Designing a minibinder for an isochorismatase-like protein

The target is an isochorismatase-like domain-containing protein from an Alphaproteobacteria bacterium, or possibly one domain of it.

Target sequence: MYPDPQQGQKKGTGSMALNIDTRKTALLIMDCENDLVHPDGKIGSAMGYVAMIEKAGTLQHIRTVLDAARTAGLPVIYIKIALDRLKPEDFPKRGAFFLGLPGLAGAALQPGSWGAEIHNDIKPAPGEPVLGKAVVSAFARSELARHLAERGISDLILTGVATNMVVESTAREAVDRGYSVITVEDGVATFSDAVHQASLATLRMLGDVAPAGQVAAAIAG

The starting design is a 64-residue minibinder: SDRERRKRELLSLLIRVIRALKRGGFLFNPKKLLRFFDDIMKYQGIPPEDRKEMLEELRKEMER

Backbone model:
Amino acid sequence: MYPDPQQGQKKGTGSMALNIDTRKTALLIMDCENDLVHPDGKIGSAMGYVAMIEKAGTLQHIRTVLDAARTAGLPVIYIKIALDRLKPEDFPKRGAFFLGLPGLAGAALQPGSWGAEIHNDIKPAPGEPVLGKAVVSAFARSELARHLAERGISDLILTGVATNMVVESTAREAVDRGYSVITVEDGVATFSDAVHQASLATLRMLGDVAPAGQVAAAIAG
Amino acid sequence: SDRERRKRELLSLLIRVIRALKRGGFLFNPKKLLRFFDDIMKYQGIPPEDRKEMLEELRKEMER
């Protein structure tokens, strides 16, 4: 693997290393419900996501990019898990952790519950769509593609949890659909650093990977 | 019986979840995971006596 000399530039040396057309780019904030990312939530704290989120400052880094997007008028779209969008018989039959239990249990991510709300620190503003999905990719069985097409979007800035699940799956599907992707490397998190870094290695093959400060600076222009 | 079948099926599923978490390298919190599993069992209508037994088996599986 070759070193990237452009990646060796000092942080904050200029937005010229990362070019963002704010009229054709959307920010995706994915699966940041309280049950997944809040220490008092039912899933993320139990599964190790919250420990990583707190250690890395993930939500603050998402907020940095979010503030820049709002200031620049760049569209922001939230994706959330909406388990009622999938019939019980249509849940995956393998990978018991993944979707079968939460959908059957009704124990977490209940519509109308605090657990199903987006974390307050990055909550939606009026006019920012909140789209439900029931599987891994933000595109799967959701309105995301329609919302992107209506806005003339060709580029996606990806944030959320988990790095190796919704983020990576969405990136893979986005490039298959013709989008260019930018992953905010410190605005995504999963349950371990090893898994996170392995996923980022894949994401660097699919698009740009950059820290929140650089992405926010590029948005600002 | 239906009660016993439902208990066994759910317990088997939750044990598979624990094993998948271990194989996947998840840094799960055992006490919080057991509370979440208890919530799942409650939602599925498992009576308290059965949940107590199932939670002990799940705890042992986490420690294995």

The target's site includes helical residues within S45 to Y49 and A96 to A107, along with loop residues such as K42, I43 and F191. The binder faces it with two helices and their connecting loop. All structures and binding verdicts here come from computation, not experiment. Each trial makes replacements in the best design so far, the incumbent, and is compared with it.

Trial 1. What does N29W/Y43K do to the starting design?

Result: The variant ranks lower. Binder N29, in the loop, shares a backbone hydrogen bond with target A46, whereas W29 holds no steady contact. In helix 2, K43 still meets target G106. The pose shifts, adding helix 1 contacts with target A96 and L99 but costing binder K32 its hydrogen bond to target S45. Either replacement could be responsible.

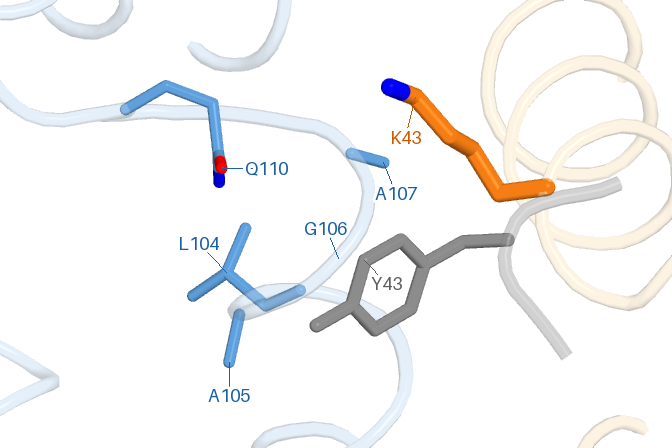
Y43K near target G106 and A107, with the old side chain gray, the new one orange and target residues blue. These views use one predicted model apiece and draw its polar contacts as dashes; the text goes by what most predictions agree on, which may be fewer bonds.

Trial 2. How does R16L/F28V fare?

Result: It is expected to be a much weaker binder, and no reliable pose emerges. Binder R16, in helix 1, has no steady target contact, and loop residue F28 only grazes target A46 and M47. Such sparse contacts do not explain the drop.

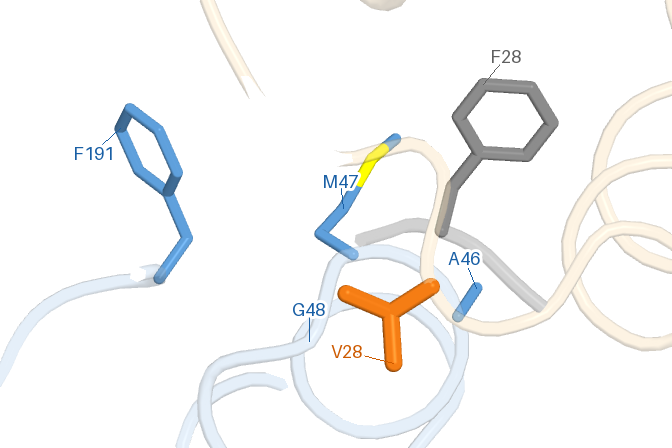
F28V, laid onto the incumbent's pose, near target A46, M47 and G48.

Trial 3. What follows from F28R/F36M?

Result: The predicted effect is strongly negative, and the binder cannot be placed with confidence. In helix 2 of the incumbent, F36 lies against target K42, I43, A107 and A108. Changing that packing may hurt, as may putting a charge near target M47, but the two effects cannot be separated.

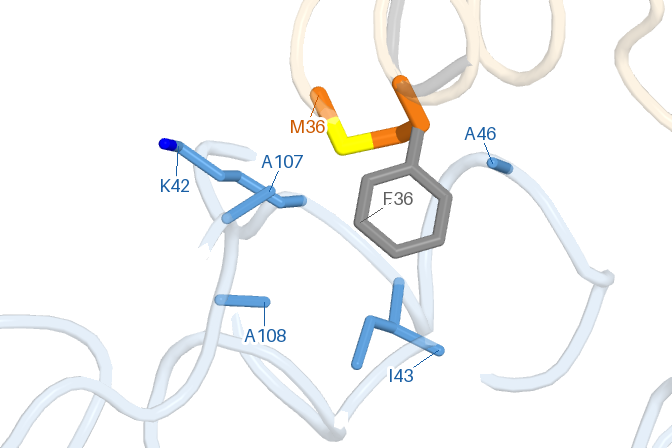
F36M, laid onto the incumbent's pose, near target K42, I43 and A107.

Trial 4. What happens with Y43W alone?

Result: The variant is a poorer predicted binder. Binder Y43 rests on target G106, while with tryptophan the pose becomes uncertain. Glycine lets a neighbor approach the backbone closely, and the larger indole may fit that surface badly.

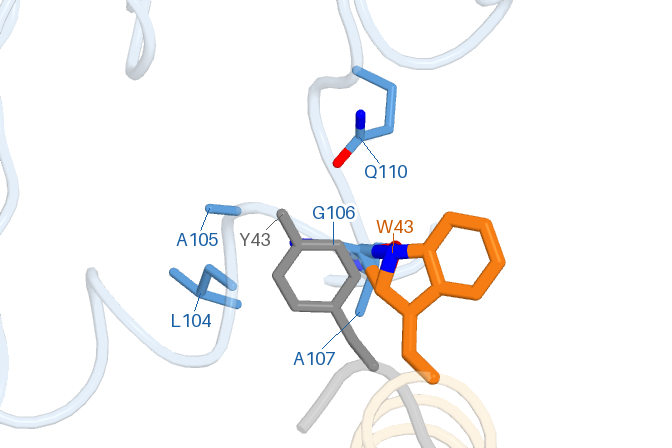
Y43W near target L104, G106 and A107.

Trial 5. What is the effect of L33G/I40H in helix 2?

Result: This design is predicted to bind more weakly and has no dependable pose. In the incumbent, L33 covers target A46 and M47, and I40 meets target A107. Glycine removes a side chain and tends to loosen helices, while histidine brings polarity to a nonpolar contact. Both are plausible costs.

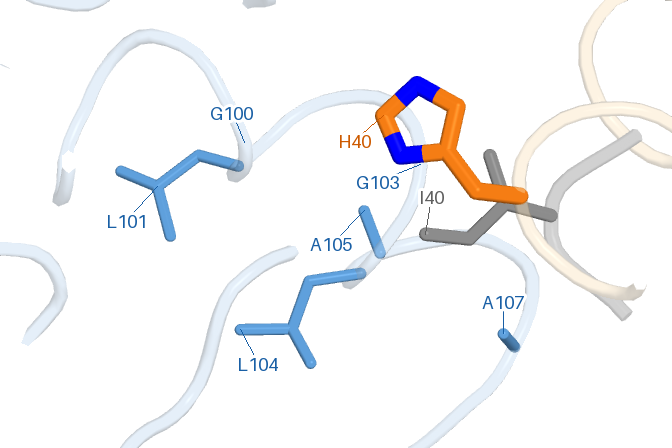
I40H near target G103, L104 and A107.

Trial 6. How does L13I/L21M, in helix 1, compare?

Result: It is predicted to bind more tightly and becomes the incumbent. Binder L13 has no steady partner, but I13 reaches target L99. M21 keeps the leucine's contact with target M47, and binder F28 now settles against M47 too. The pair appears to extend nonpolar packing, though neither replacement earns the credit alone.

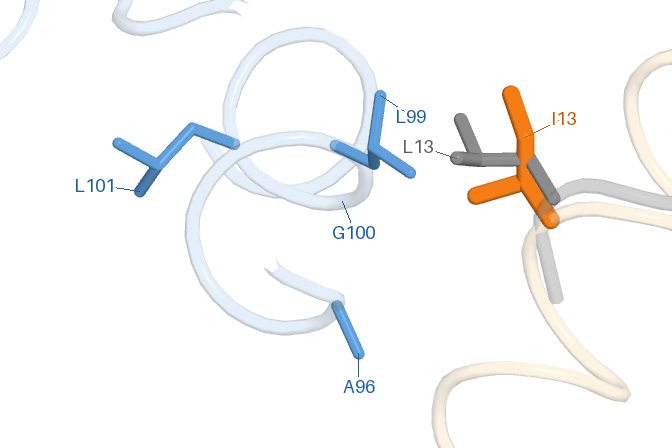
L13I near target A96, L99 and G100.

Trial 7. What does F26G/K32R do?

Result: The predicted effect is negative. The ring of binder F26, in the loop, lies on target M47 and F191, whereas G26 merely brushes F191 and S192. R32 keeps the lysine's packing on target S45 and A46 but trades its hydrogen bond to S45 for one to the backbone of target P39. New contacts elsewhere, with target L99 and S192, apparently fail to compensate. Losing the ring is a likely cost, though not isolated.

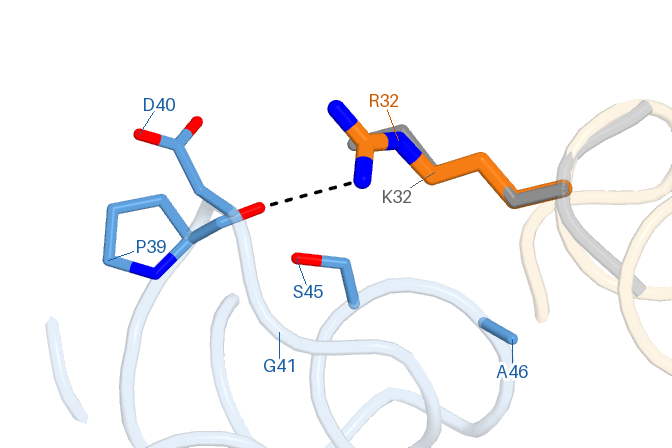
K32R near target P39, S45 and A46.

Trial 8. What happens with F36L alone?

Result: The variant is expected to be a stronger binder, and F36L is carried forward. Binder F36 spreads over target K42, I43, L104, A107 and A108, while L36 confines itself to I43 and L104. Binder I40 also gains L104, although K32 loses its hydrogen bond to target S45. Leucine may let helix 2 sit more snugly on these aliphatic side chains, suggesting that fit matters more than breadth of contact.

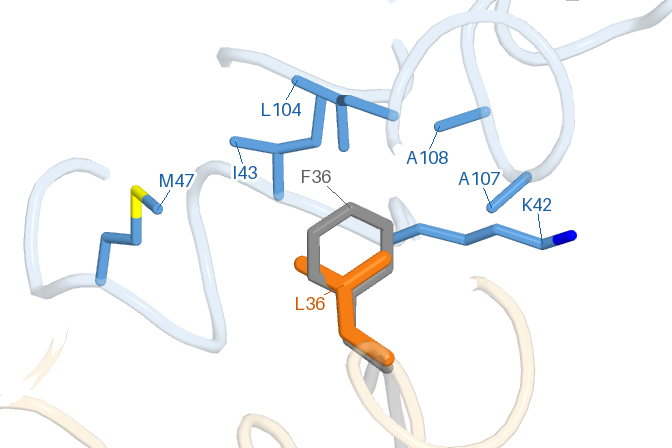
F36L near target I43, L104 and A107.

Trial 9. How does G24E/Q44E fare?

Result: It ranks higher and takes over as the incumbent. In helix 1, G24 scarcely reaches target F191, but E24 lies against it, presumably through the nonpolar stem of its side chain. In helix 2, E44 only skims target P102 and G103, as the glutamine does. Binder V17, A20 and M21 all gain contact with target F97. Better seating of helix 1 may explain the gain, but neither replacement is tested alone.

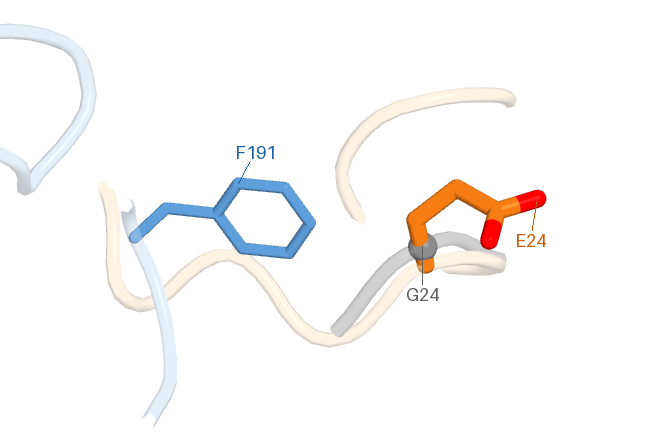
G24E beside target F191.

Trial 10. What follows from M21Y/I40L?

Result: The variant is a far poorer predicted binder. Y21 retains target M47 but loses F97, as do binder V17 and A20, while helix 1 picks up other contacts with target A96 and L99. Binder I40 touches target G103, L104 and A107, but L40 keeps only G103. The bulky tyrosine may displace helix 1, and leucine's different branching may suit its spot less well.

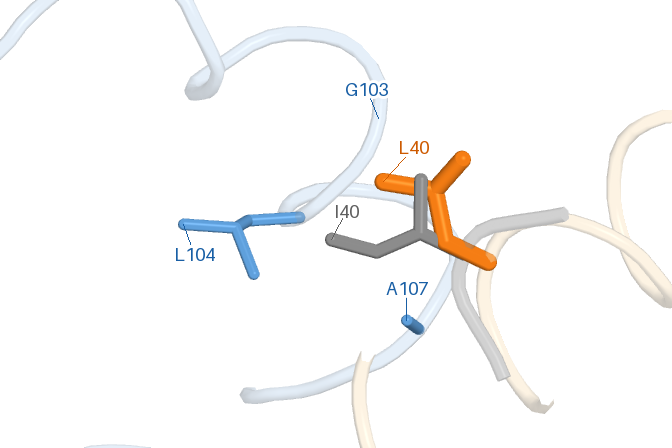
I40L near target G103, L104 and A107.

Trial 11. What is the effect of L27V/D39L?

Result: Predicted binding is about the same, so the incumbent stays. Binder position 27, in the loop, hardly meets the target with either side chain. In helix 2, D39 forms a salt bridge with target K42, and L39 packs against that lysine instead. The charge pair seems dispensable, perhaps because nonpolar contact can stand in for it.

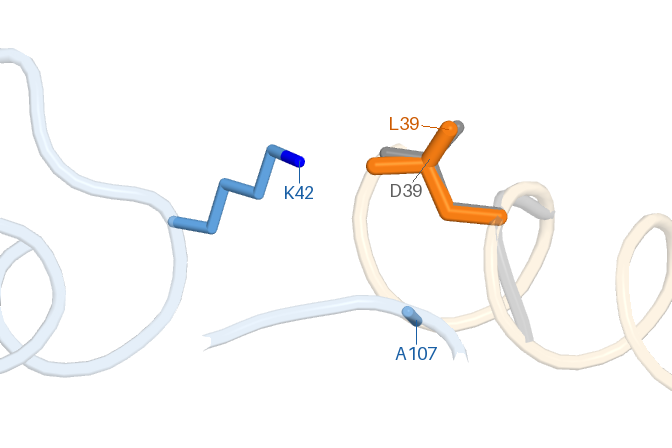
D39L near target K42 and A107.

Trial 12. How does F26I/L33V compare?

Result: It is predicted to bind more weakly. Binder F26 now spans target M47, Y49, F97 and F191, but I26 reaches neither Y49 nor F97. Binder V17, A20 and M21 lose F97 as well. V33 preserves the leucine's contact with target A46, so suspicion falls on removing the ring from an aromatic cluster.

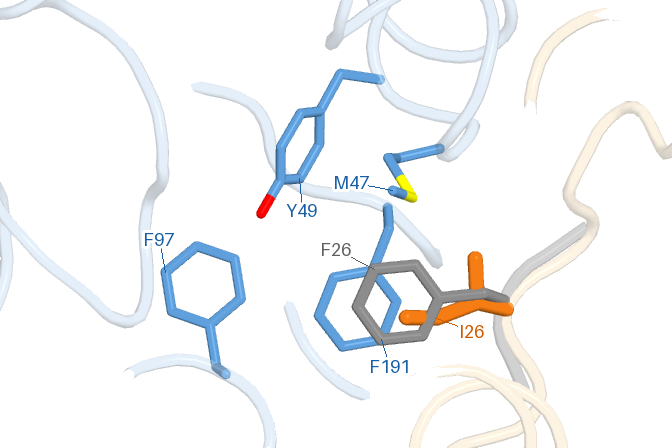
F26I among target M47, Y49, F97 and F191.

Trial 13. What does L33V/Y43T do?

Result: The ranking is essentially unchanged, and the incumbent remains. V33 still meets target A46, and T43 still meets target G106. Unless their effects cancel, both smaller side chains are adequate, which points further toward F26I as the cost in trial 12.

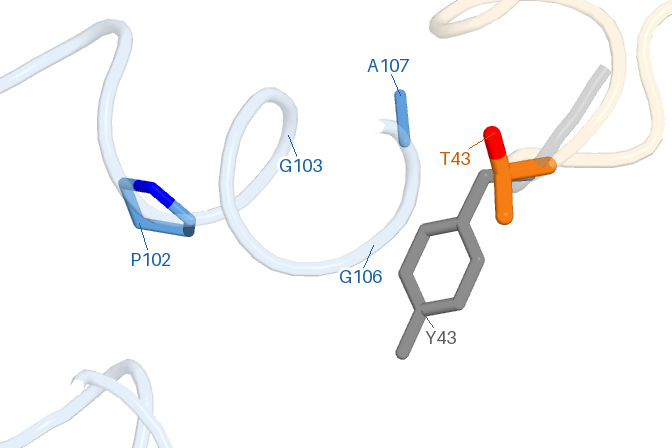
Y43T near target G103, G106 and A107.

Trial 14. What happens with F26M/F28L in the loop?

Result: The design ranks far lower. M26 holds target M47 and F191 but gives up Y49 and F97. Binder F28 lies on M47, whereas L28 meets target G48 instead, and binder N29 loses its backbone hydrogen bond to target A46. The rings may both supply packing and shape the loop.

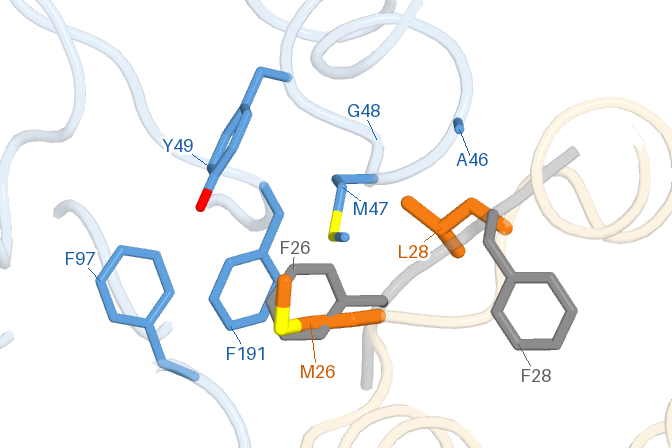
F26M/F28L near target M47, G48, Y49, F97 and F191.

Trial 15. How does L33D/Y43F fare?

Result: It is expected to be a much weaker binder, with no trustworthy pose. Aspartate puts a charge where binder L33 covers the methyl group of target A46. Phenylalanine removes only the hydroxyl from Y43, which rests on target G106. The aspartate is the likelier cause, though it is not isolated.

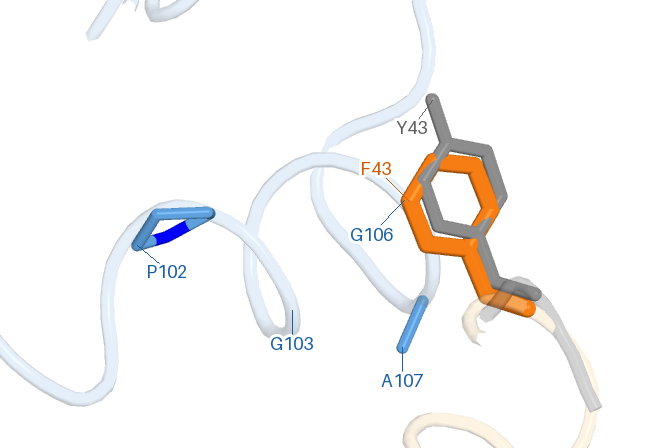
Y43F near target G103, G106 and A107.

The best design overall comes from trial 9 and carries L13I/L21M/G24E/F36L/Q44E. It ranks far higher than the start, and its interface is predicted with confidence.

Final sequence: SDRERRKRELLSILIRVIRAMKREGFLFNPKKLLRLFDDIMKYEGIPPEDRKEMLEELRKEMER

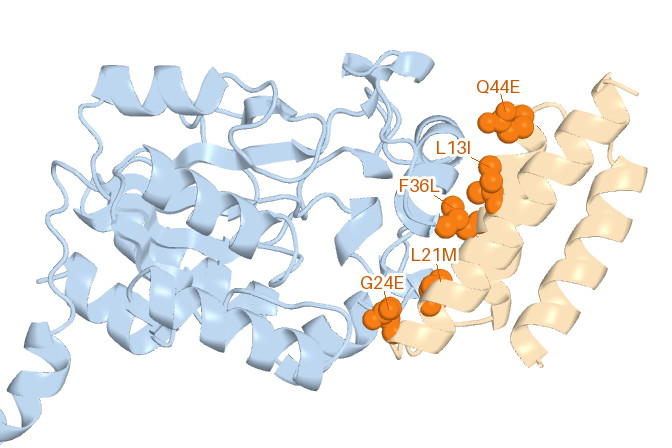
The final complex, with the target pale blue, the binder pale orange and side chains that differ from the start as orange spheres.

The predictions favor a mostly nonpolar interface. Around target M47, Y49, F97 and F191, they favor phenylalanine at binder positions 26 and 28, with the N29 backbone bonded to target A46. In helix 1, the favored arrangement has I13 on target L99, V17, A20 and a flexible M21 around target F97, and E24 against target F191. In helix 2, it has leucine at 36 on target I43 and L104, isoleucine at 40 beside it, and leucine or valine at 33 over target A46. Binder position 39 appears to accept aspartate or leucine, and 43 tyrosine or threonine.

The predictions argue against tryptophan at 43. With less certainty, since these replacements come in pairs, they also disfavor removing either loop ring, tryptophan at 29, tyrosine at 21, glycine or aspartate at 33, and histidine or leucine at 40.